Scientist: The target is a bacterial phosphoribosyl-AMP cyclohydrolase: MIQLDFAKSKDGLLPAIVQDYLSGDVLMLAYINQESWEKTLQTGKAHFWSRSRHMLWLKGETSGHVQLIREVLVDCDQDTVVFKVDQLGGAACHKGYGSCFYRRVTDDSLTIIGEKVFDPSAVYGKK

The starting nanobody, numbered sequentially along its chain, is: DVQLVESGGGLVQPGGSLRLSCAASESISNVLSDAWYRQGPGEQRELVAVIHKGGGEHYADSVKGRFTISRDNAKNMVYLLMSNLRPEDTAVYYCNRDINIPWGQGTQVTVSS

Predicted structure:
């Protein structure tokens, strides 16, 4: 198992970027520790560490909309990863959007640039 | 250069079965997962099934219970066993093992009476 440099972070957490495998869209950013890293590689499902809950977090555990790992990239310092995933259900964001990054900054405002995914049989994904 | 070649498609009646094969031109070591996708006429490529290196399997809801993904690492092969085929399964089927490996030509599956 490839080891990441968790010791580089004082809280033992490293950032993980989640990217859609087919479209290349950035879906979300979350944090991993040694335990969630190992669980991700063992199961093929993205796991994170919840800083607010102080516990392991399987993305999509409740909804069934897990993120299936297709590829993992590690940066040059081994302290940041990219999870390239197939996002089950088409929505990485709990607000119903395909990506958590669904708002554009324009001058003094945020403009919604994504579409909500409303129907499992007609799931909308980012291209 | 590694190339992927899909095979095993064809014309079948509804309720029929097919086994698709995905061959790689060279051994592809240590991929995390393998997947089958499909693309129907005028549609976007959609996920069908994923098999993780540790053996975990995941399926699109539309094929769950009817399709089985499998891998033979010794033969460098990935398979998709399709049963109880329906007209809506008509598509070109593609395998993918690594985004940096070019998509193959796929294999056509046509389900019609």
């Amino acid at each position: 198992m490839i080891q990441l440099d968790f010791a580089k972070s004082k809280d033992g957490l490293l950032p993980a970027i989640v990217q859609d495998y087919l479209s290349g869209d950035v879906l979300m950013l979350a944090y991993i520790n040694q335990e969630s890293w190992e669980k991700t590689l063992q199961t093929g499902k993205a796991h994170f560490w919840s800083r607010s809950r102080h516990m392991l977090w399987l993305k999509g555990e409740t909804s069934g909309h897990v993120q299936l790992i297709r590829e993992v990239l590690v940066d040059c310092d081994q302290d940041t990863v990219v999870f390239k995933v197939d996002q089950l259900g088409g929505a990485a964001c709990h607000k119903g959007y395909g990506s958590c990054f669904y708002r554009r900054v324009t001058d003094d405002s945020l403009t919604i640039i994504g579409e909500k995914v409303f129907d499992p049989s007609a799931v909308y994904g980012k291209k | 250069d590694v190339q992927l070649v899909e095979s095993g498609g064809g014309l079948v009646q509804p309720g029929g079965s097919l086994r698709l094969s995905c061959a790689a031109s060279e051994s592809i070591s240590n991929v995390l997962s393998d997947a089958w996708y499909r693309q129907g006429p005028g549609e976007q490529r959609e996920l069908v099934a994923v098999i993780h290196k540790g053996g975990g399997e995941h399926y699109a809801d539309s094929v769950k219970g009817r399709f089985t993904i499998s891998r033979d690492n010794a033969k460098n092969m990935v398979y998709l066993l399709m049963s109880n085929l329906r007209p809506e399964d008509t598509a070109v089927y593609y395998c993918n093992r690594d985004i940096n490996i070019p998509w193959g030509q796929g294999t056509q599956v046509t389900v019609s009476s």

Colleague: All structures and binding effects here are computed rather than measured.

Scientist: Do S33D, H52N and I99V hurt the nanobody's binding?

Colleague: Yes, predicted binding falls sharply. Originally, Ser33 in CDR1 hydrogen-bonds to target Ile69 and Arg70, His52 in CDR2 bonds to target Leu41's backbone, and Ile99 in CDR3 rests against target Tyr21. The variant has no reliable pose, so the cause is unclear. The starting design remains the current lead.

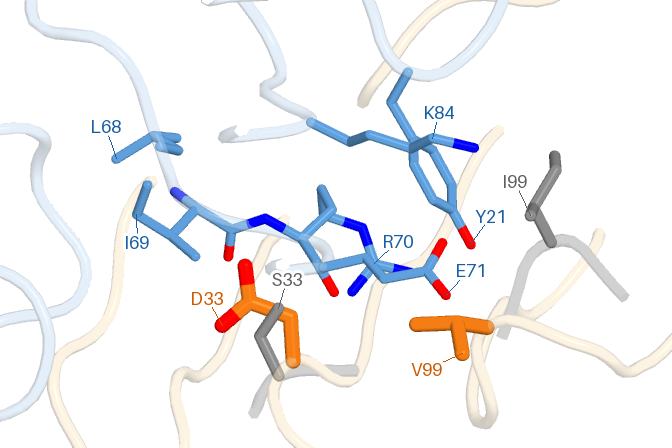
S33D and I99V overlaid on the earlier pose near target Tyr21 and Arg70, with old side chains gray, new ones orange and target residues blue. In every panel, a dashed line is a polar contact in that particular model; the discussion ignores those that don't recur across predictions.

Scientist: Does the variant with L32V, A35D, H52E and D98L bind less well than the current lead?

Colleague: Yes, far less well, the prediction says. Binder Leu32 normally lies against target Glu71 and Val72, and Ala35 against target Arg70. Aspartate might complement that arginine's charge yet crowd it, but no dependable complex emerges to check.

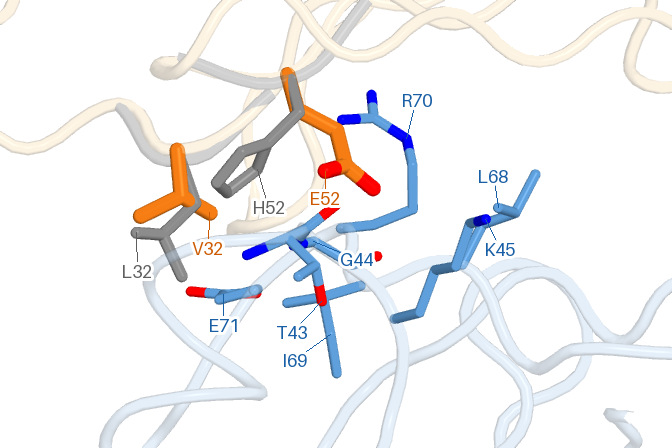
H52E and L32V overlaid on the earlier pose near target Gly44 and Glu71.

Scientist: Suppose H52R, D98F and I99V were introduced. What would happen?

Colleague: Binding would probably weaken greatly, and the placement becomes uncertain. A long, charged arginine may fit poorly where binder His52 meets target Thr43 and Gly44, though either CDR3 substitution could contribute.

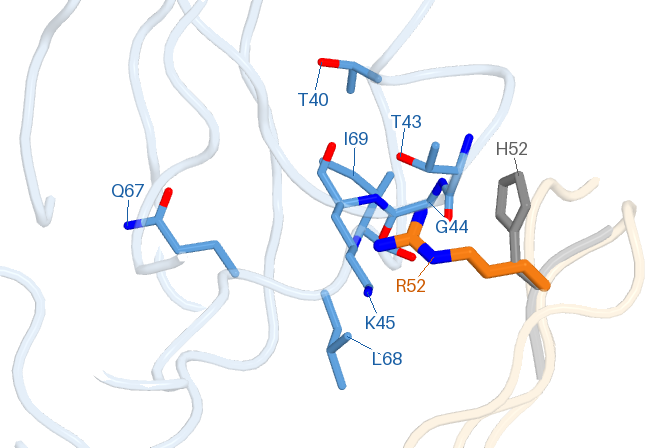
H52R overlaid on the earlier pose near target Thr43 and Gly44.

Scientist: What verdict would you give N96Y with D98S?

Colleague: Very unfavourable; predicted binding drops, with no convincing pose. In CDR3, Asn96 hydrogen-bonds to target Tyr21 and Arg70, whereas Asp98 only grazes that tyrosine. Losing the bridging amide seems the likelier cause.

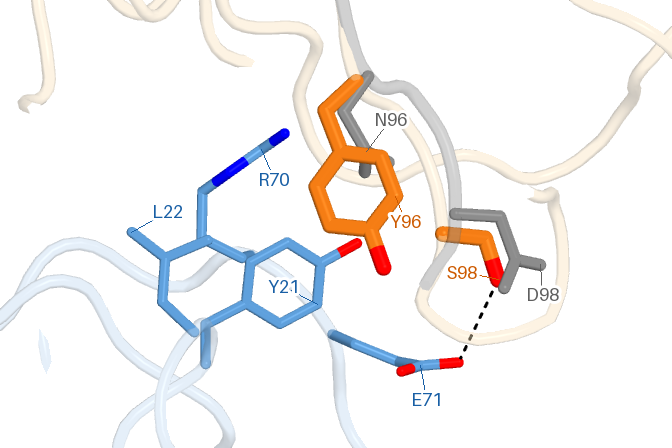
N96Y and D98S beside target Tyr21 and Arg70.

Scientist: Say whether L32N, S33T and D34G hurt or help.

Colleague: They are predicted to hurt badly. This CDR1 stretch normally lies along the target strand from Ile69 to Val72. Asparagine sacrifices hydrophobic surface, threonine adds a branch and glycine may loosen the loop, but the new arrangement is unresolved.

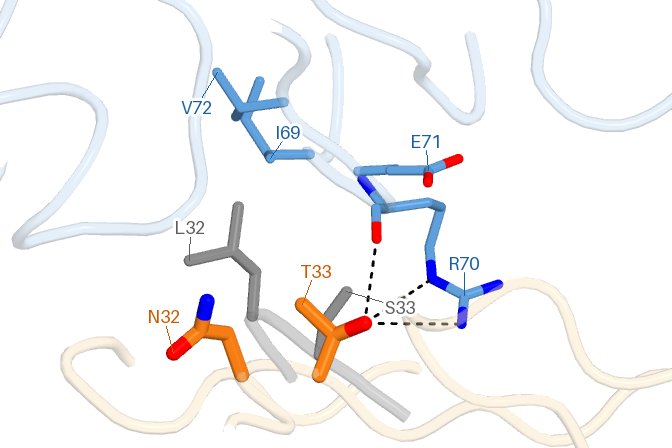
S33T and L32N beside target Ile69 through Val72.

Scientist: Will L32V and S33Q let the binder engage more strongly?

Colleague: No, much less strongly in the model, which finds no settled pose. Valine may fall short of target Val72, and glutamine may be too long for serine's close approach to the target backbone.

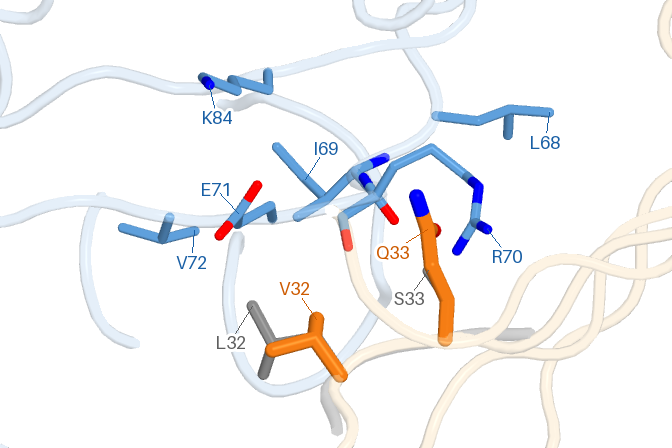
S33Q and L32V overlaid on the earlier pose near target Ile69, Arg70 and Val72.

Scientist: Do L32K, A35E and I99Y hurt binding?

Colleague: Yes, the predicted loss is large. Nonpolar binder side chains that met target Val72, Arg70 and Tyr21 become charged or bulkier. Without a trustworthy pose, none can be singled out.

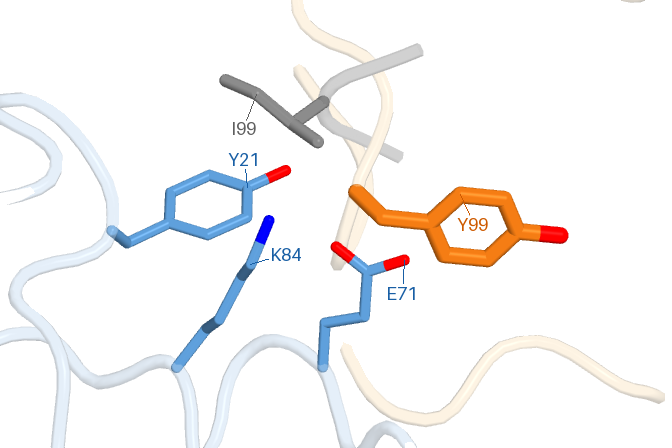
I99Y overlaid on the earlier pose near target Tyr21, Glu71 and Lys84.

Scientist: Does the variant with H52F, G54K and H58Q bind less well than the current lead?

Colleague: No, it is predicted to bind better, and becomes the current lead. In CDR2, Phe52 gives up histidine's hydrogen bond and settles against target Gly44 and Leu68. Binder Lys54 now brushes target Leu41 and Gln42, while Gln58 keeps target Leu68 but loses Lys45. Hydrophobic packing by phenylalanine is a plausible explanation, though the three substitutions arrive together.

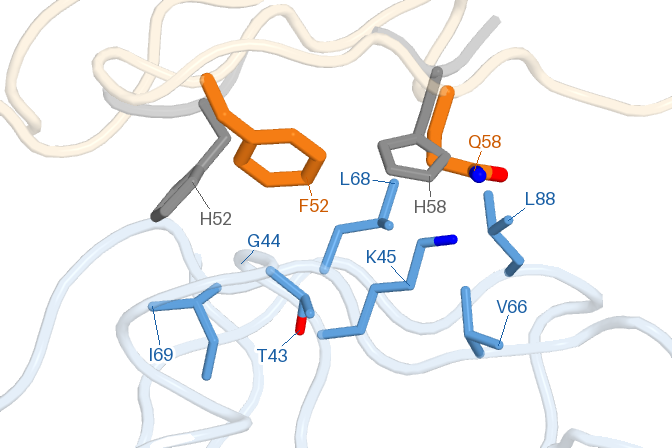
H52F and H58Q beside target Gly44, Lys45 and Leu68.

Scientist: Suppose V50T and D98E were added. What then?

Colleague: Binding would probably weaken, so neither is kept. Val50 in CDR2 sits against target Leu68, which the more polar threonine scarcely reaches. Binder residue 98 stays peripheral. The lost packing may outweigh a new hydrogen bond from binder Gln58 to target Lys45.

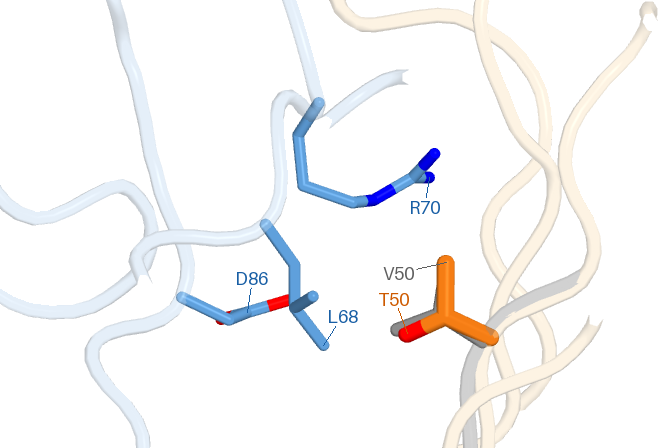
V50T beside target Leu68 and Arg70.

Scientist: What is your verdict on S33N, K54R and Y59Q?

Colleague: Strongly unfavourable for predicted binding, with no credible pose. Binder Lys54 and Tyr59 only skim the target, so suspicion falls on disturbing Ser33's bonds to target Ile69 and Arg70.

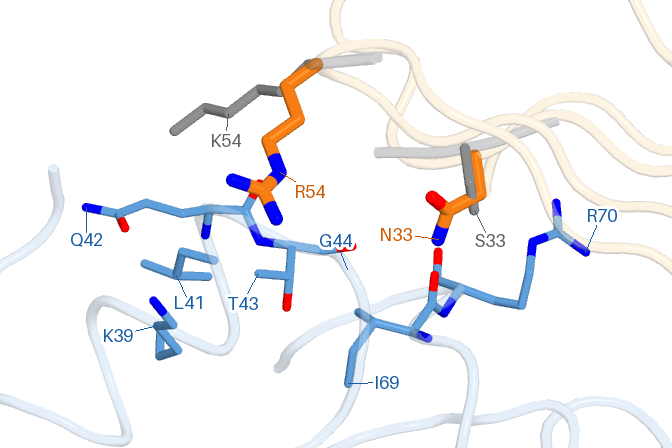
S33N and K54R overlaid on the earlier pose near target Gln42, Ile69 and Arg70.

Scientist: Say whether D34Y with F52L hurts or helps.

Colleague: It hurts severely in the prediction, leaving the placement doubtful. Leucine may not reproduce the ring's fit against target Gly44 and Leu68. Binder Asp34 hardly touches target Arg70, but a bulky tyrosine there could distort CDR1.

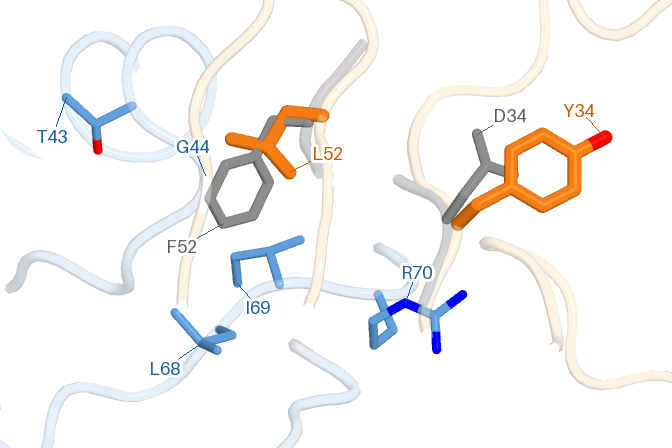
F52L and D34Y overlaid on the earlier pose near target Gly44, Leu68 and Arg70.

Scientist: Will S33N and D34L make the binder engage more strongly?

Colleague: No, far weaker binding is expected, with no clear pose. Enlarging binder Ser33 again accompanies a loss, suggesting little room beside target Ile69, although the neighbouring leucine may share responsibility.

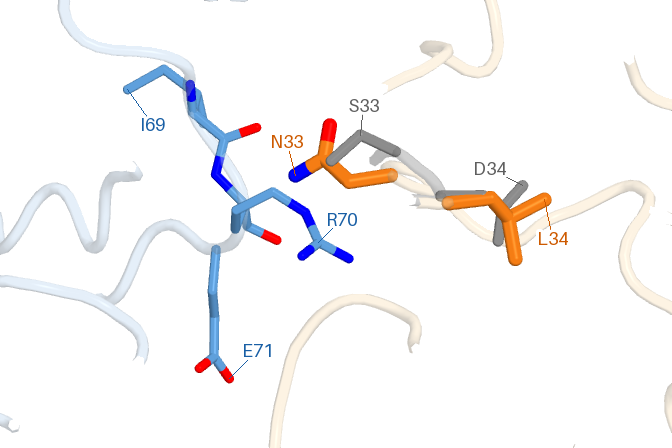
S33N and D34L overlaid on the earlier pose near target Ile69 and Arg70.

Scientist: Do L32V, D34A, Q58L and I99L hurt binding?

Colleague: Yes, predicted binding suffers greatly. In the current lead, Leu32 meets target Glu71 and Val72, Gln58 meets target Leu68, and the other two make only glancing contact. The variant cannot be placed reliably, so contacts don't explain the loss.

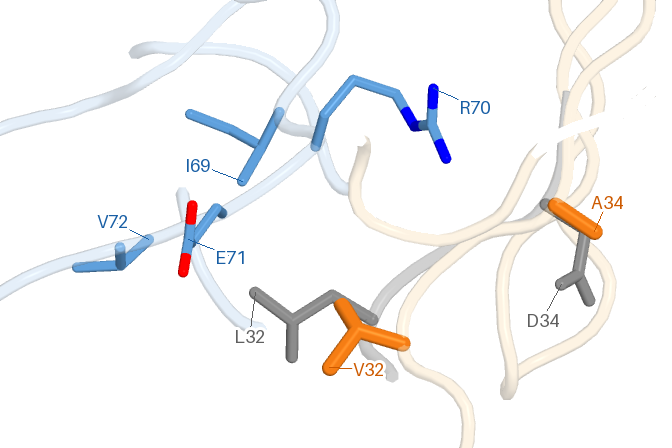
L32V and D34A overlaid on the earlier pose near target Arg70 and Val72.

Scientist: Does the variant with D34E, K53V, E57T and I99R bind less well than the current lead?

Colleague: No, modelled binding improves, and all four carry forward. Where binder Ile99 had only light contact, arginine forms a salt bridge with target Glu71, lies against target Tyr21 and bonds to it through its own backbone. That may drive the gain despite the like charge of target Lys84 nearby, but it isn't isolated. Binder Glu34 still just grazes target Arg70, and CDR2 positions 53 and 57 make no lasting contact before or after.

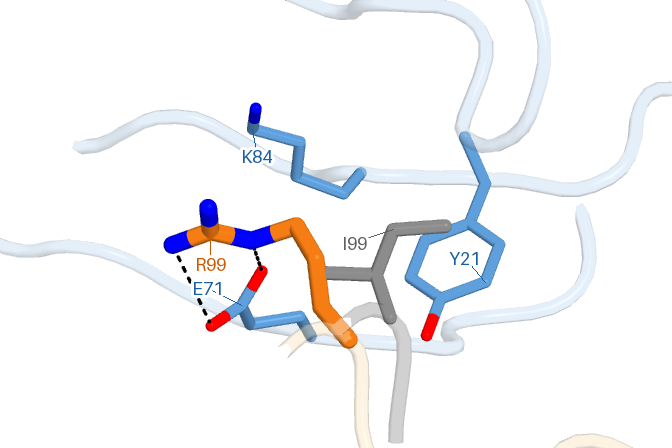
I99R beside target Tyr21, Glu71 and Lys84.

Scientist: Suppose V50M and Q58G were introduced. What would binding do?

Colleague: It would likely improve, making this the current lead. Binder Met50 keeps valine's contact with target Leu68, though not Arg70, while Gly58 gives up most contact with target Lys45 and Leu68. Binder Phe52 shifts from Leu68 onto target Leu41, Thr43 and Ile69. Perhaps glycine makes room for methionine, which nudges the ring into a better fit.

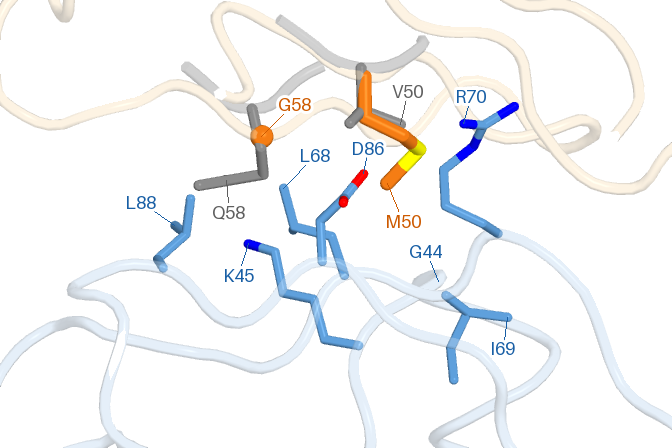
V50M and Q58G beside target Lys45, Leu68 and Arg70.

Scientist: What verdict would you give S33A, E34D, K54R and D98S?

Colleague: Neutral; predicted binding is about flat, and the current lead stays. Binder Ala33 loses serine's side-chain hydrogen bonds but retains packing and a backbone bond with target Arg70. Binder Arg54 gains contact with target Gln42, while positions 34 and 98 remain marginal. Small size may matter more than the hydroxyl at 33, unless the other substitutions compensate.

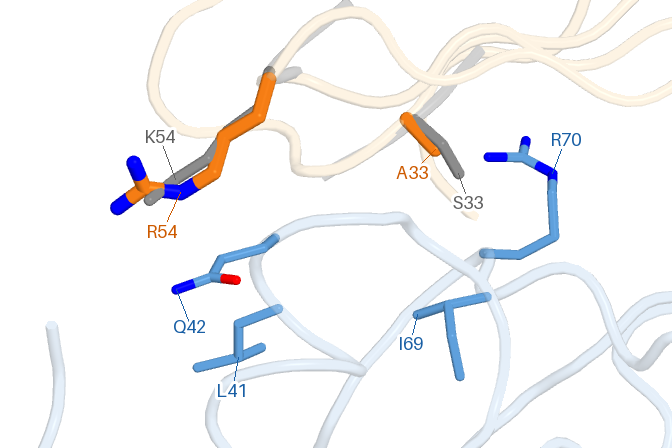
S33A and K54R beside target Gln42 and Arg70.

Scientist: Say whether F52L with N96I hurts or helps.

Colleague: It hurts predicted binding heavily, and no firm pose remains. The binder loses both the ring against target Leu41, Thr43, Gly44 and Ile69 and the amide linking target Tyr21 and Arg70. Either loss could be responsible.

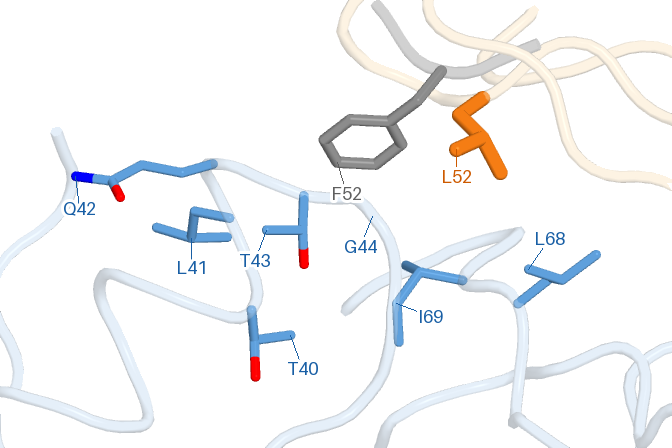
F52L beside target Leu41, Thr43, Gly44 and Ile69.

Scientist: Will L32F and N96Y let the binder engage more strongly?

Colleague: No, much less strongly, by prediction. Binder Phe32 keeps target Val72 and trades Glu71 for Leu41, Ile69 and Arg70. Binder Tyr96 retains packing against target Tyr21 and a backbone bond to Arg70, but loses asparagine's side-chain bonds to both. Broader packing apparently fails to replace them, though phenylalanine could itself be harmful.

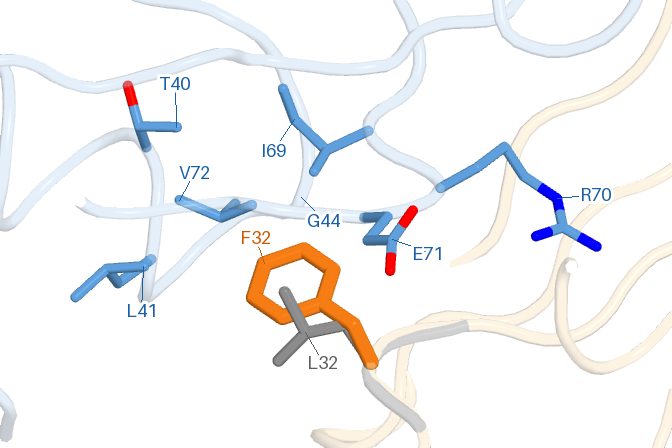
L32F beside target Leu41, Ile69, Arg70 and Val72.

Scientist: Which design comes out best overall?

Colleague: The one carrying D34E, V50M, H52F, K53V, G54K, E57T, H58G and I99R. It is predicted to bind far better than the start, with a confidently modelled interface: DVQLVESGGGLVQPGGSLRLSCAASESISNVLSEAWYRQGPGEQRELVAMIFVKGGTGYADSVKGRFTISRDNAKNMVYLLMSNLRPEDTAVYYCNRDRNIPWGQGTQVTVSS

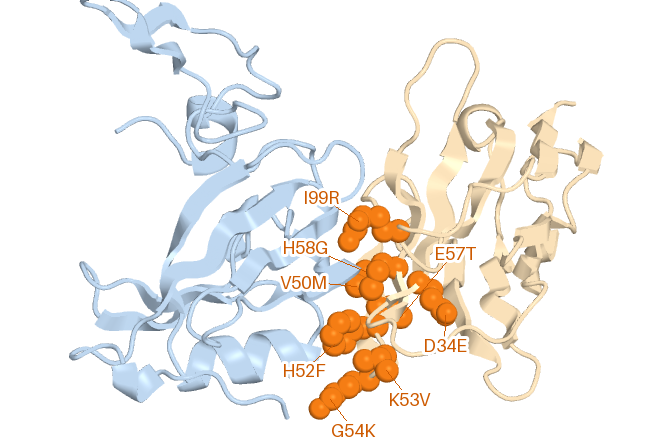
The final complex, with the target pale blue, the binder pale orange and side chains that differ from the start as orange spheres.

Scientist: What does this target want from a binder?

Colleague: The predictions favour hydrogen bonds around target Arg70, supplied by binder Ser33, Asn96 and framework Tyr37, with Ala35 packed alongside. Other binder framework residues support them: Leu47 meets target Asp86, Trp103 meets target Leu22, and Asp61 bonds to target His65.

They also favour hydrophobic binder residues around that centre: Leu32 against target Val72, Met50 against target Leu68, and Phe52 between target Leu41 and Ile69. Binder Arg99 adds a positive partner for target Glu71.

The substitutions to avoid appear to be anything larger than serine at binder position 33, acids at 35, threonine at 50, leucine or charged residues at 52, and replacing Leu32 or Asn96. Every variant combines substitutions, so each of these preferences is an inference.